The target was a YebC/PmpR family DNA-binding transcriptional regulator from Carnobacteriaceae.

Target sequence, possibly a single domain: MEIALLLEITDFQQAVVYSPQTKKDYSVELTADQAELYQSMLESIENDEDVYVHFDKENMQLTYLDSE

Starting nanobody, numbered sequentially along the chain: EVQLVESGGGVVQPGGSLRLSCAASGFRISNNLMYWYRQAAGIERELIASIGVLGGTYYVDSVKGRFTISRDNSENTMYLQMNSLRAEDTGLYYCAKGPAIIGPPPLEYLADNLVWGQGTLVTVSS

In silico complex, binder last:
């Protein structure tokens, strides 16, 4: 698990993320719930603030939104 | 520019209550992890409570059950309701802006990614 930068979400529910650990971009498929939440967050960000995600590079997925 | 302004501190007797406010500008608190820290004299700042983008809350054991973090996204303001105050709650209370992320990162990641307010003083004294 690592913290990655969310660069964009494509029309087909894929997130493009940048891993500072590997210094590479990854394309990760999102669930419908993930796509809705992250897209809403990207649209509401002000002043070009970066959006971050919890990235599981080993399984090529973003982790589920768990408060714990 | 990002600014955080705390208010609501003051002097209160043990057992009393205070409500702190943190007014934010330059960003939307609804998009960010938000934190309350406190600092007693001679001690490092300590995390006491947080609220996440989806509204999940965290409290350290010493305040759990007595303090409540909340926010009003339409007013872009975060609050800390402090009840059953004790002498050891005396200190300077800071709000802090965390990153725009869903779900909290490890604490060591936060050290480099927090933006701080100026603090508001709480004194619990008889």
């Amino acid at each position: 698990m690592e913290i990655a930068l969310l660069l964009e979400i494509t029309d087909f529910q894929q997130a493009v993320v940048y891993s500072p650990q590997t210094k590479k971009d990854y394309s990760v498929e999102l669930t419908a719930d993930q796509a809705e939440l992250y897209q809403s967050m990207l649209e509401s960000i002000e002043n070009d603030e970066d959006v971050y995600v919890h990235f599981d590079k080993e399984n090529m997925q973003l982790t589920y939104l768990d408060s714990e | 520019e990002v600014q955080l302004v705390e208010s609501g501190g003051g002097v209160v007797q043990p057992g009393g209550s205070l409500r702190l406010s943190c007014a934010a500008s330059g960003f939307r608190i609804s998009n960010n992890l938000m934190y309350w820290y406190r600092q007693a004299a001679g001690i490092e700042r300590e995390l006491i409570a947080s609220i996440g983008v989806l509204g999940g809350t965290y409290y350290v054991d010493s305040v759990k059950g007595r303090f409540t973090i909340s926010r009003d996204n339409s007013e872009n303001t975060m609050y800390l309701q402090m009840n059953s105050l004790r002498a050891e709650d005396t200190g300077l209370y800071y709000c802090a802006k965390g990153p725009a992320i869903i779900g909290p990162p490890p604490l060591e990641y936060l050290a480099d990614n927090l933006v701080w307010g100026q603090g508001t003083l709480v004194t619990v004294s008889s």

All structures and changes in binding described here were predicted, and none was measured.

Round 1 made the mutation I101V in the nanobody's CDR3, where isoleucine lay against target strand residues I3, Y52, V53 and H54. The variant was predicted to bind worse and was dropped. Valine reached only Y52 and V53, suggesting that it was too short to cover this patch.

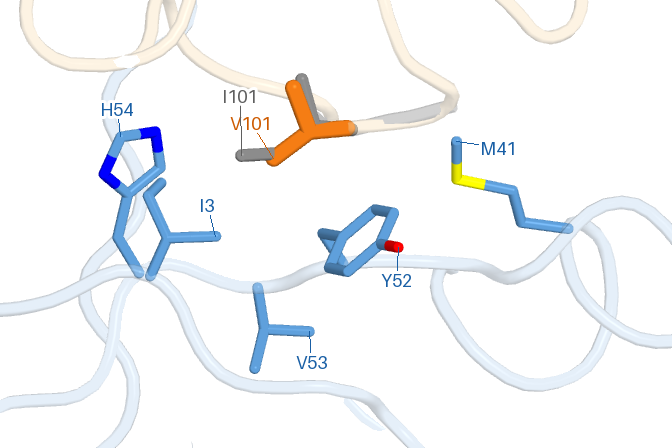
I101V beside target I3, Y52, V53 and H54, with the old side chain gray, the new one orange and target residues blue. Only one of the repeated predictions is pictured each time, with dashes for its possible hydrogen bonds; a bond that most other predictions lack is treated as absent in the text.

Round 2 tested R28K/G98L. R28 in CDR1 rested against target E46, and G98 in CDR3 grazed target E49. The pair was computed to be strongly unfavorable and was discarded. No reliable binding pose emerged, so contacts could not show which mutation was responsible.

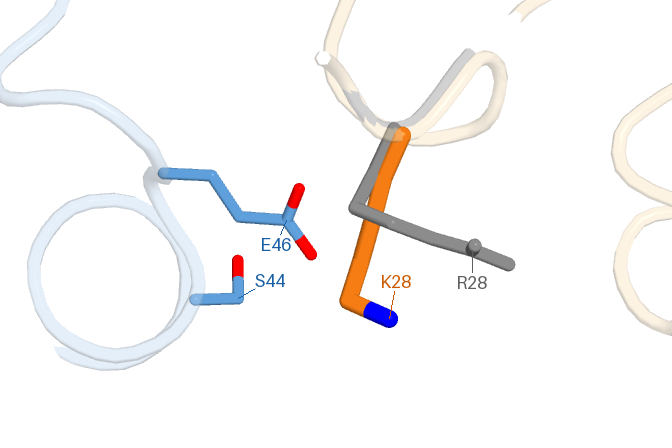
R28K laid onto the parent's pose, near target S44 and E46.

In round 3, N31K replaced a CDR1 asparagine that hydrogen-bonded to the side chain and backbone of target S44 and touched I45. This was expected to hurt and was not kept. The variant could not be placed with confidence; a long, charged lysine was probably unable to reproduce those close polar contacts with the target helix.

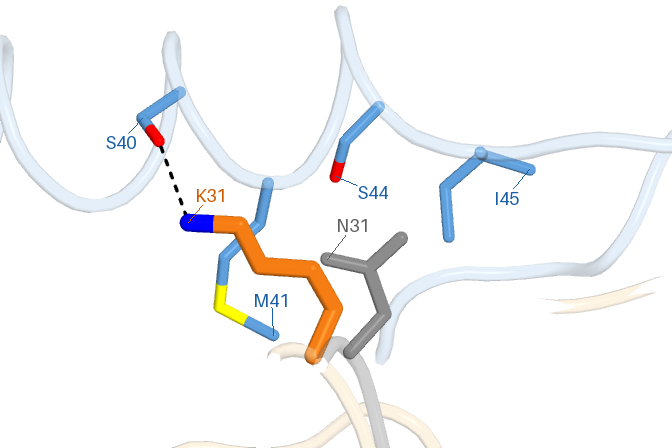
N31K with target S40, M41, S44 and I45.

Round 4 introduced P99K/Y109L in CDR3, where P99 lightly touched target E49 and Y52, and Y109 leaned on target I3. The combination was predicted to be very harmful, leaving the parent sequence unchanged. Its pose was uncertain. Losing either proline's rigidity or the aromatic surface may have unsettled the loop.

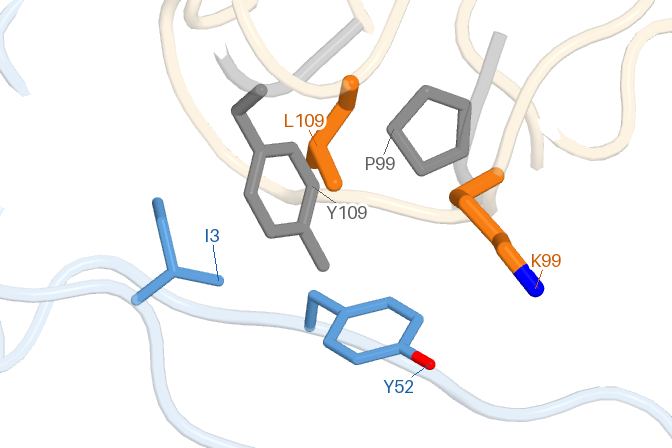
P99K/Y109L with target I3 and Y52.

Round 5 combined R28K/I101L, changing the arginine beside target E46 and the isoleucine on target I3, Y52, V53 and H54. This variant was predicted to bind better and became the parent sequence. K28 formed a salt bridge with E46, while L101 retained the isoleucine's partners. Charge pairing, a better fit of leucine's differently branched side chain, or both could have contributed.

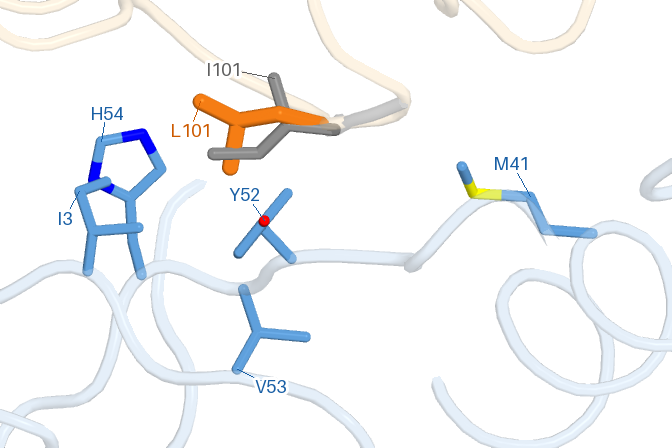
I101L against target I3, Y52, V53 and H54.

Round 6 applied G103M to a CDR3 glycine in faint contact with target H54, Y64 and S67. The mutation was expected to hurt greatly and was set aside. No dependable complex was obtained. The loop may have lacked room for methionine, or needed backbone angles that glycine adopts most easily.

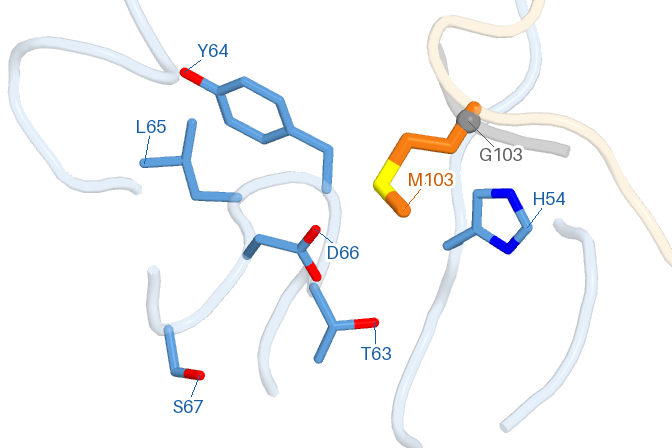
G103M near target H54, Y64, L65 and S67.

In round 7, G56Q/G98P replaced a CDR2 glycine that brushed target E68 and the CDR3 glycine near target E49. The variant was predicted to bind far worse and was dropped. Its contacts could not be assigned. As in round 2, losing G98 may have distorted CDR3, although neither round changed that residue alone.

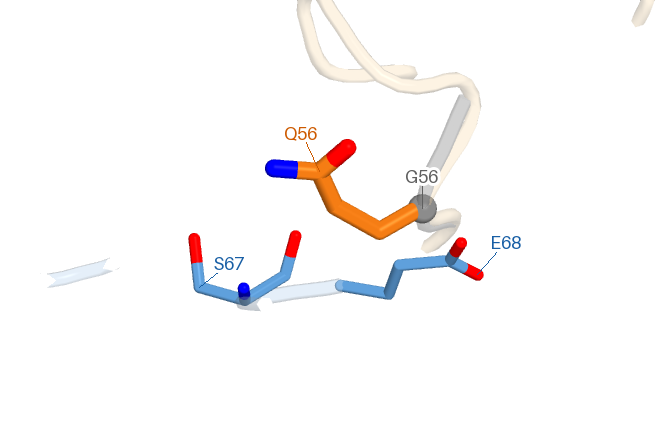
G56Q laid onto the parent's pose, near target S67 and E68.

Round 8 made F27Y/K28R in CDR1. Both old residues engaged target E46, F27 through its backbone and K28 through a salt bridge. The pair was computed to be unfavorable and was not retained. Y27 only skimmed target E46, N47 and E49, and R28 touched E46 without the bridge. At target H54, binder I102 gained a backbone hydrogen bond while P104 lost its packing. The looser hold on E46 was a plausible cause.

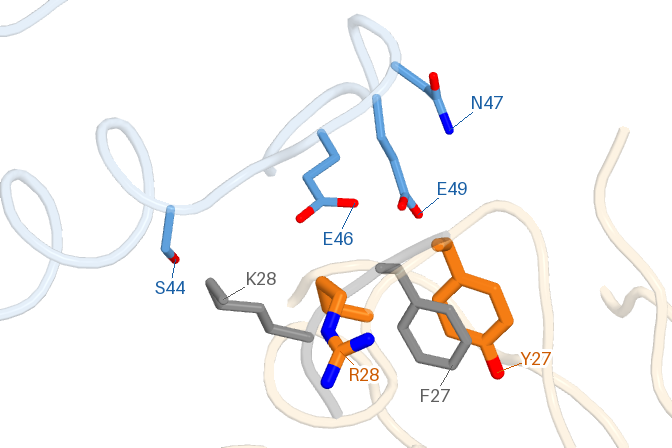
F27Y/K28R with target S44, E46, N47 and E49.

Round 9 tested K28R/P104V. K28 paired with target E46, while P104 in CDR3 sat against target H54 and Y64 and bonded to H54 through its backbone. These mutations were predicted to be harmful, and the parent sequence stood. V104 kept only the hydrogen bond, and arginine again made no salt bridge despite its positive charge. The losses apparently outweighed renewed packing of binder Y109 on target I3.

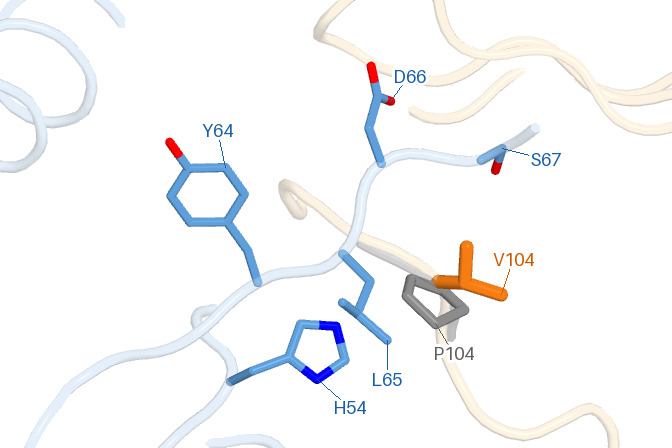
P104V beside target H54, Y64 and L65.

Round 10 introduced K28T/N32Y in CDR1, replacing the lysine paired with target E46 and an asparagine hydrogen-bonded to target E49. The change was computed to be favorable, and both mutations were carried forward. T28 hydrogen-bonded to E46 through its backbone and side chain. Y32 lay across target I45 and E49 and bonded to the backbone and side chain of E46. Binder P99 also settled on target Y52, while N31 lost its bond to the target S44 side chain. Hydrogen bonds and aromatic packing along this acidic loop seemed to more than replace the salt bridge.

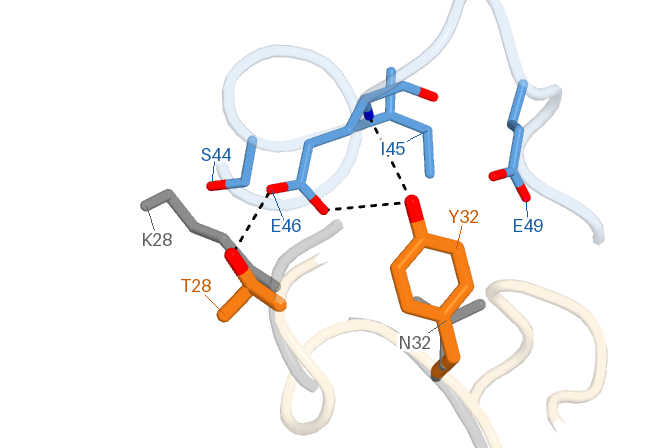
K28T/N32Y with target S44, I45, E46 and E49.

In round 11, Y109F removed the hydroxyl from the CDR3 ring that rested on target I3. It was predicted to be helpful and joined the parent sequence. F109 contacted both I3 and Y52 of the target. Binder I102 and G103 gained backbone hydrogen bonds to target H54, although I102 left target Y38 and P104 no longer packed against H54. The less polar ring probably sat better on this hydrophobic patch, letting the loop adjust.

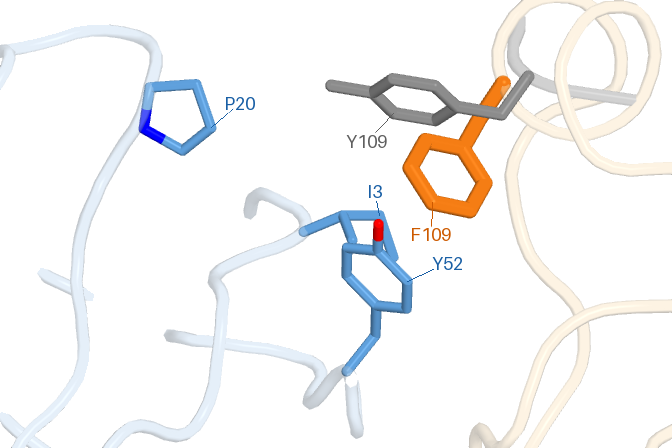
Y109F with target I3, P20 and Y52.

Round 12 tried I29V/P104Y. I29 in CDR1 had no lasting target contact, whereas P104 touched target L65 and bonded through its backbone to H54. The pair was expected to hurt and was discarded. Y104 kept both contacts and added a backbone bond to target Y64, and new packing appeared on target L37, M41 and I45. However, binder N31 lost its bond to target S44, and I102 and G103 lost theirs to H54, which may have cost more than was gained.

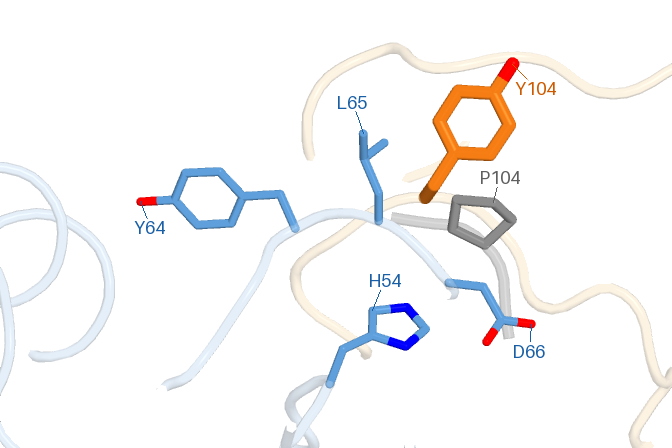
P104Y beside target H54, Y64, L65 and D66.

Round 13 made Y58Q/L101V. Y58 in CDR2 had no consistent partner, while L101 covered target I3, Y52, V53 and H54. Predicted to bind far worse, the variant was not kept. V101 touched only Y52, and the same bonds to target S44 and H54 disappeared as in round 12, despite added packing on the target helix. Valine's short reach was again a likely factor, though an indirect effect of Y58Q remained possible.

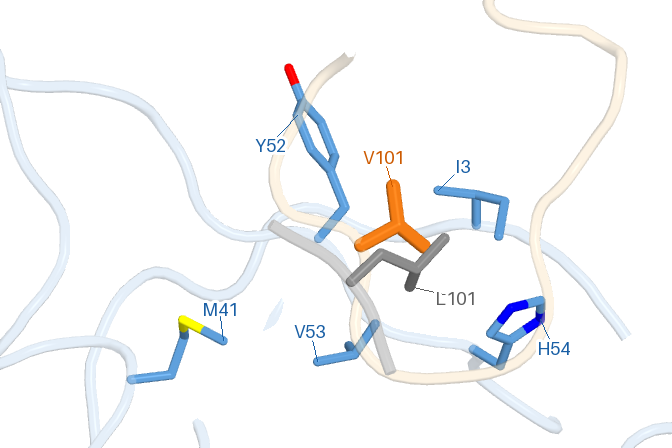
L101V against target I3, Y52, V53 and H54.

In round 14, G103P/F109L altered the glycine whose backbone bonded to target H54 and the ring lying on target I3 and Y52. The result was computed to be highly unfavorable, and the parent sequence was retained. No trustworthy pose was found. Proline restricts the backbone and lacks an amide hydrogen, and leucine lacks a flat ring, so either could have disrupted CDR3.

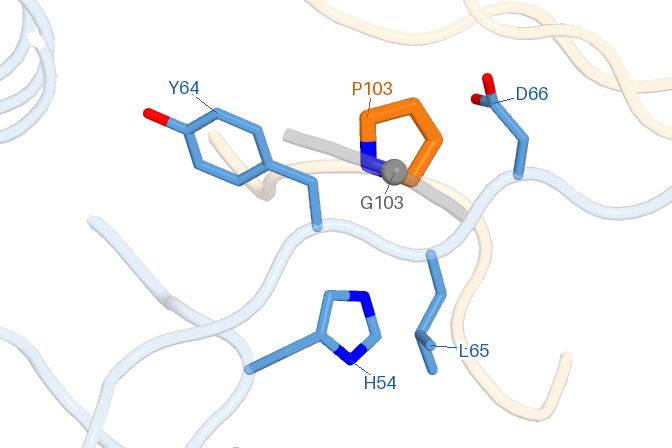
G103P near target H54, Y64, L65 and D66.

Round 15 tested L33V/L101V, changing a CDR1 leucine without persistent target contact and the leucine spanning target I3, Y52, V53 and H54. This was predicted to be harmful and was dropped. V33 stayed out of the interface, and V101 again reached only Y52. New contacts from binder L54 to target D66 and from I102 to target Y38 apparently did not compensate.

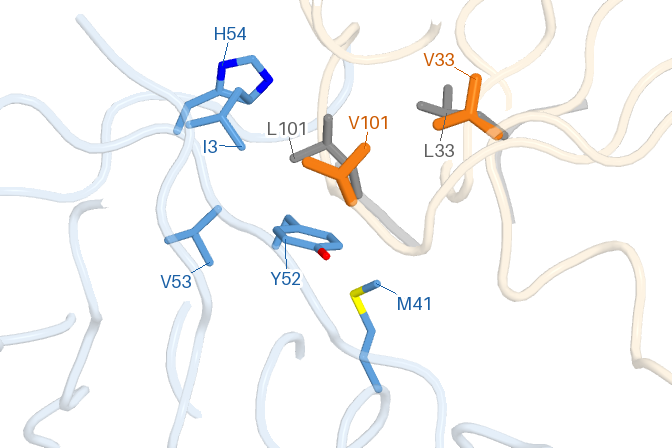
L33V/L101V with target I3, M41, Y52, V53 and H54.

Round 16 restored starting residues through L101I/F109Y. Both parent residues touched target I3 and Y52, and L101 also met V53 and H54. The reversion was expected to hurt and was not adopted. I101 contacted only Y52 and H54, Y109 scarcely reached Y52, and binder G103 lost its bond to H54. This agreed with round 11 but did not separate out any advantage of leucine over isoleucine.

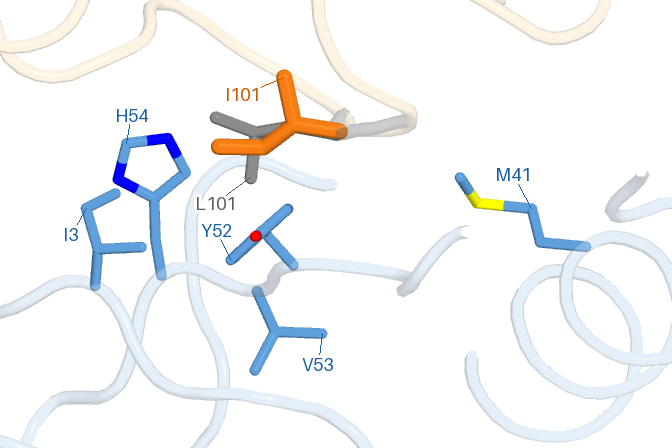
L101I against target I3, Y52, V53 and H54.

The best design came from round 11. It carried R28T/N32Y/I101L/Y109F, had a confidently modelled interface and was predicted to bind far better than the starting nanobody.

Final sequence: EVQLVESGGGVVQPGGSLRLSCAASGFTISNYLMYWYRQAAGIERELIASIGVLGGTYYVDSVKGRFTISRDNSENTMYLQMNSLRAEDTGLYYCAKGPALIGPPPLEFLADNLVWGQGTLVTVSS

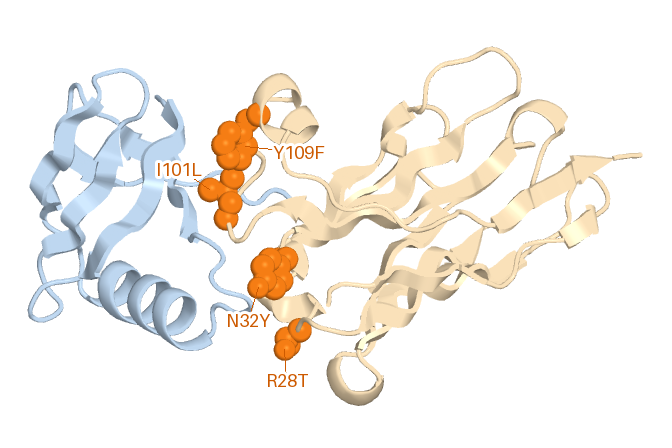
The final complex, with the target pale blue, the nanobody pale orange and side chains that differ from the start as orange spheres.

Overall, the predictions favored a hydrophobic CDR3 laid along the target's strands. Binder A100 paired its backbone with target Y52, the backbone of residues 102 to 104 bonded to target H54, and I102 reached target L37, M41 and Y64. The patch around target I3 and Y52 was best served by a leucine-sized aliphatic side chain at 101 and phenylalanine at 109. At the target's acidic loop, the favored design combined threonine at 28 and tyrosine at 32 to hydrogen-bond E46, while keeping N31 on target S44 and the unvaried K97 paired with target E49. The predictions argued against valine at 101, lysine at 31 and methionine at 103. On the weaker evidence of paired mutations, they also disfavored proline at 103, leucine at 109 and replacement of G98, P99 or P104, residues that probably shaped the loop.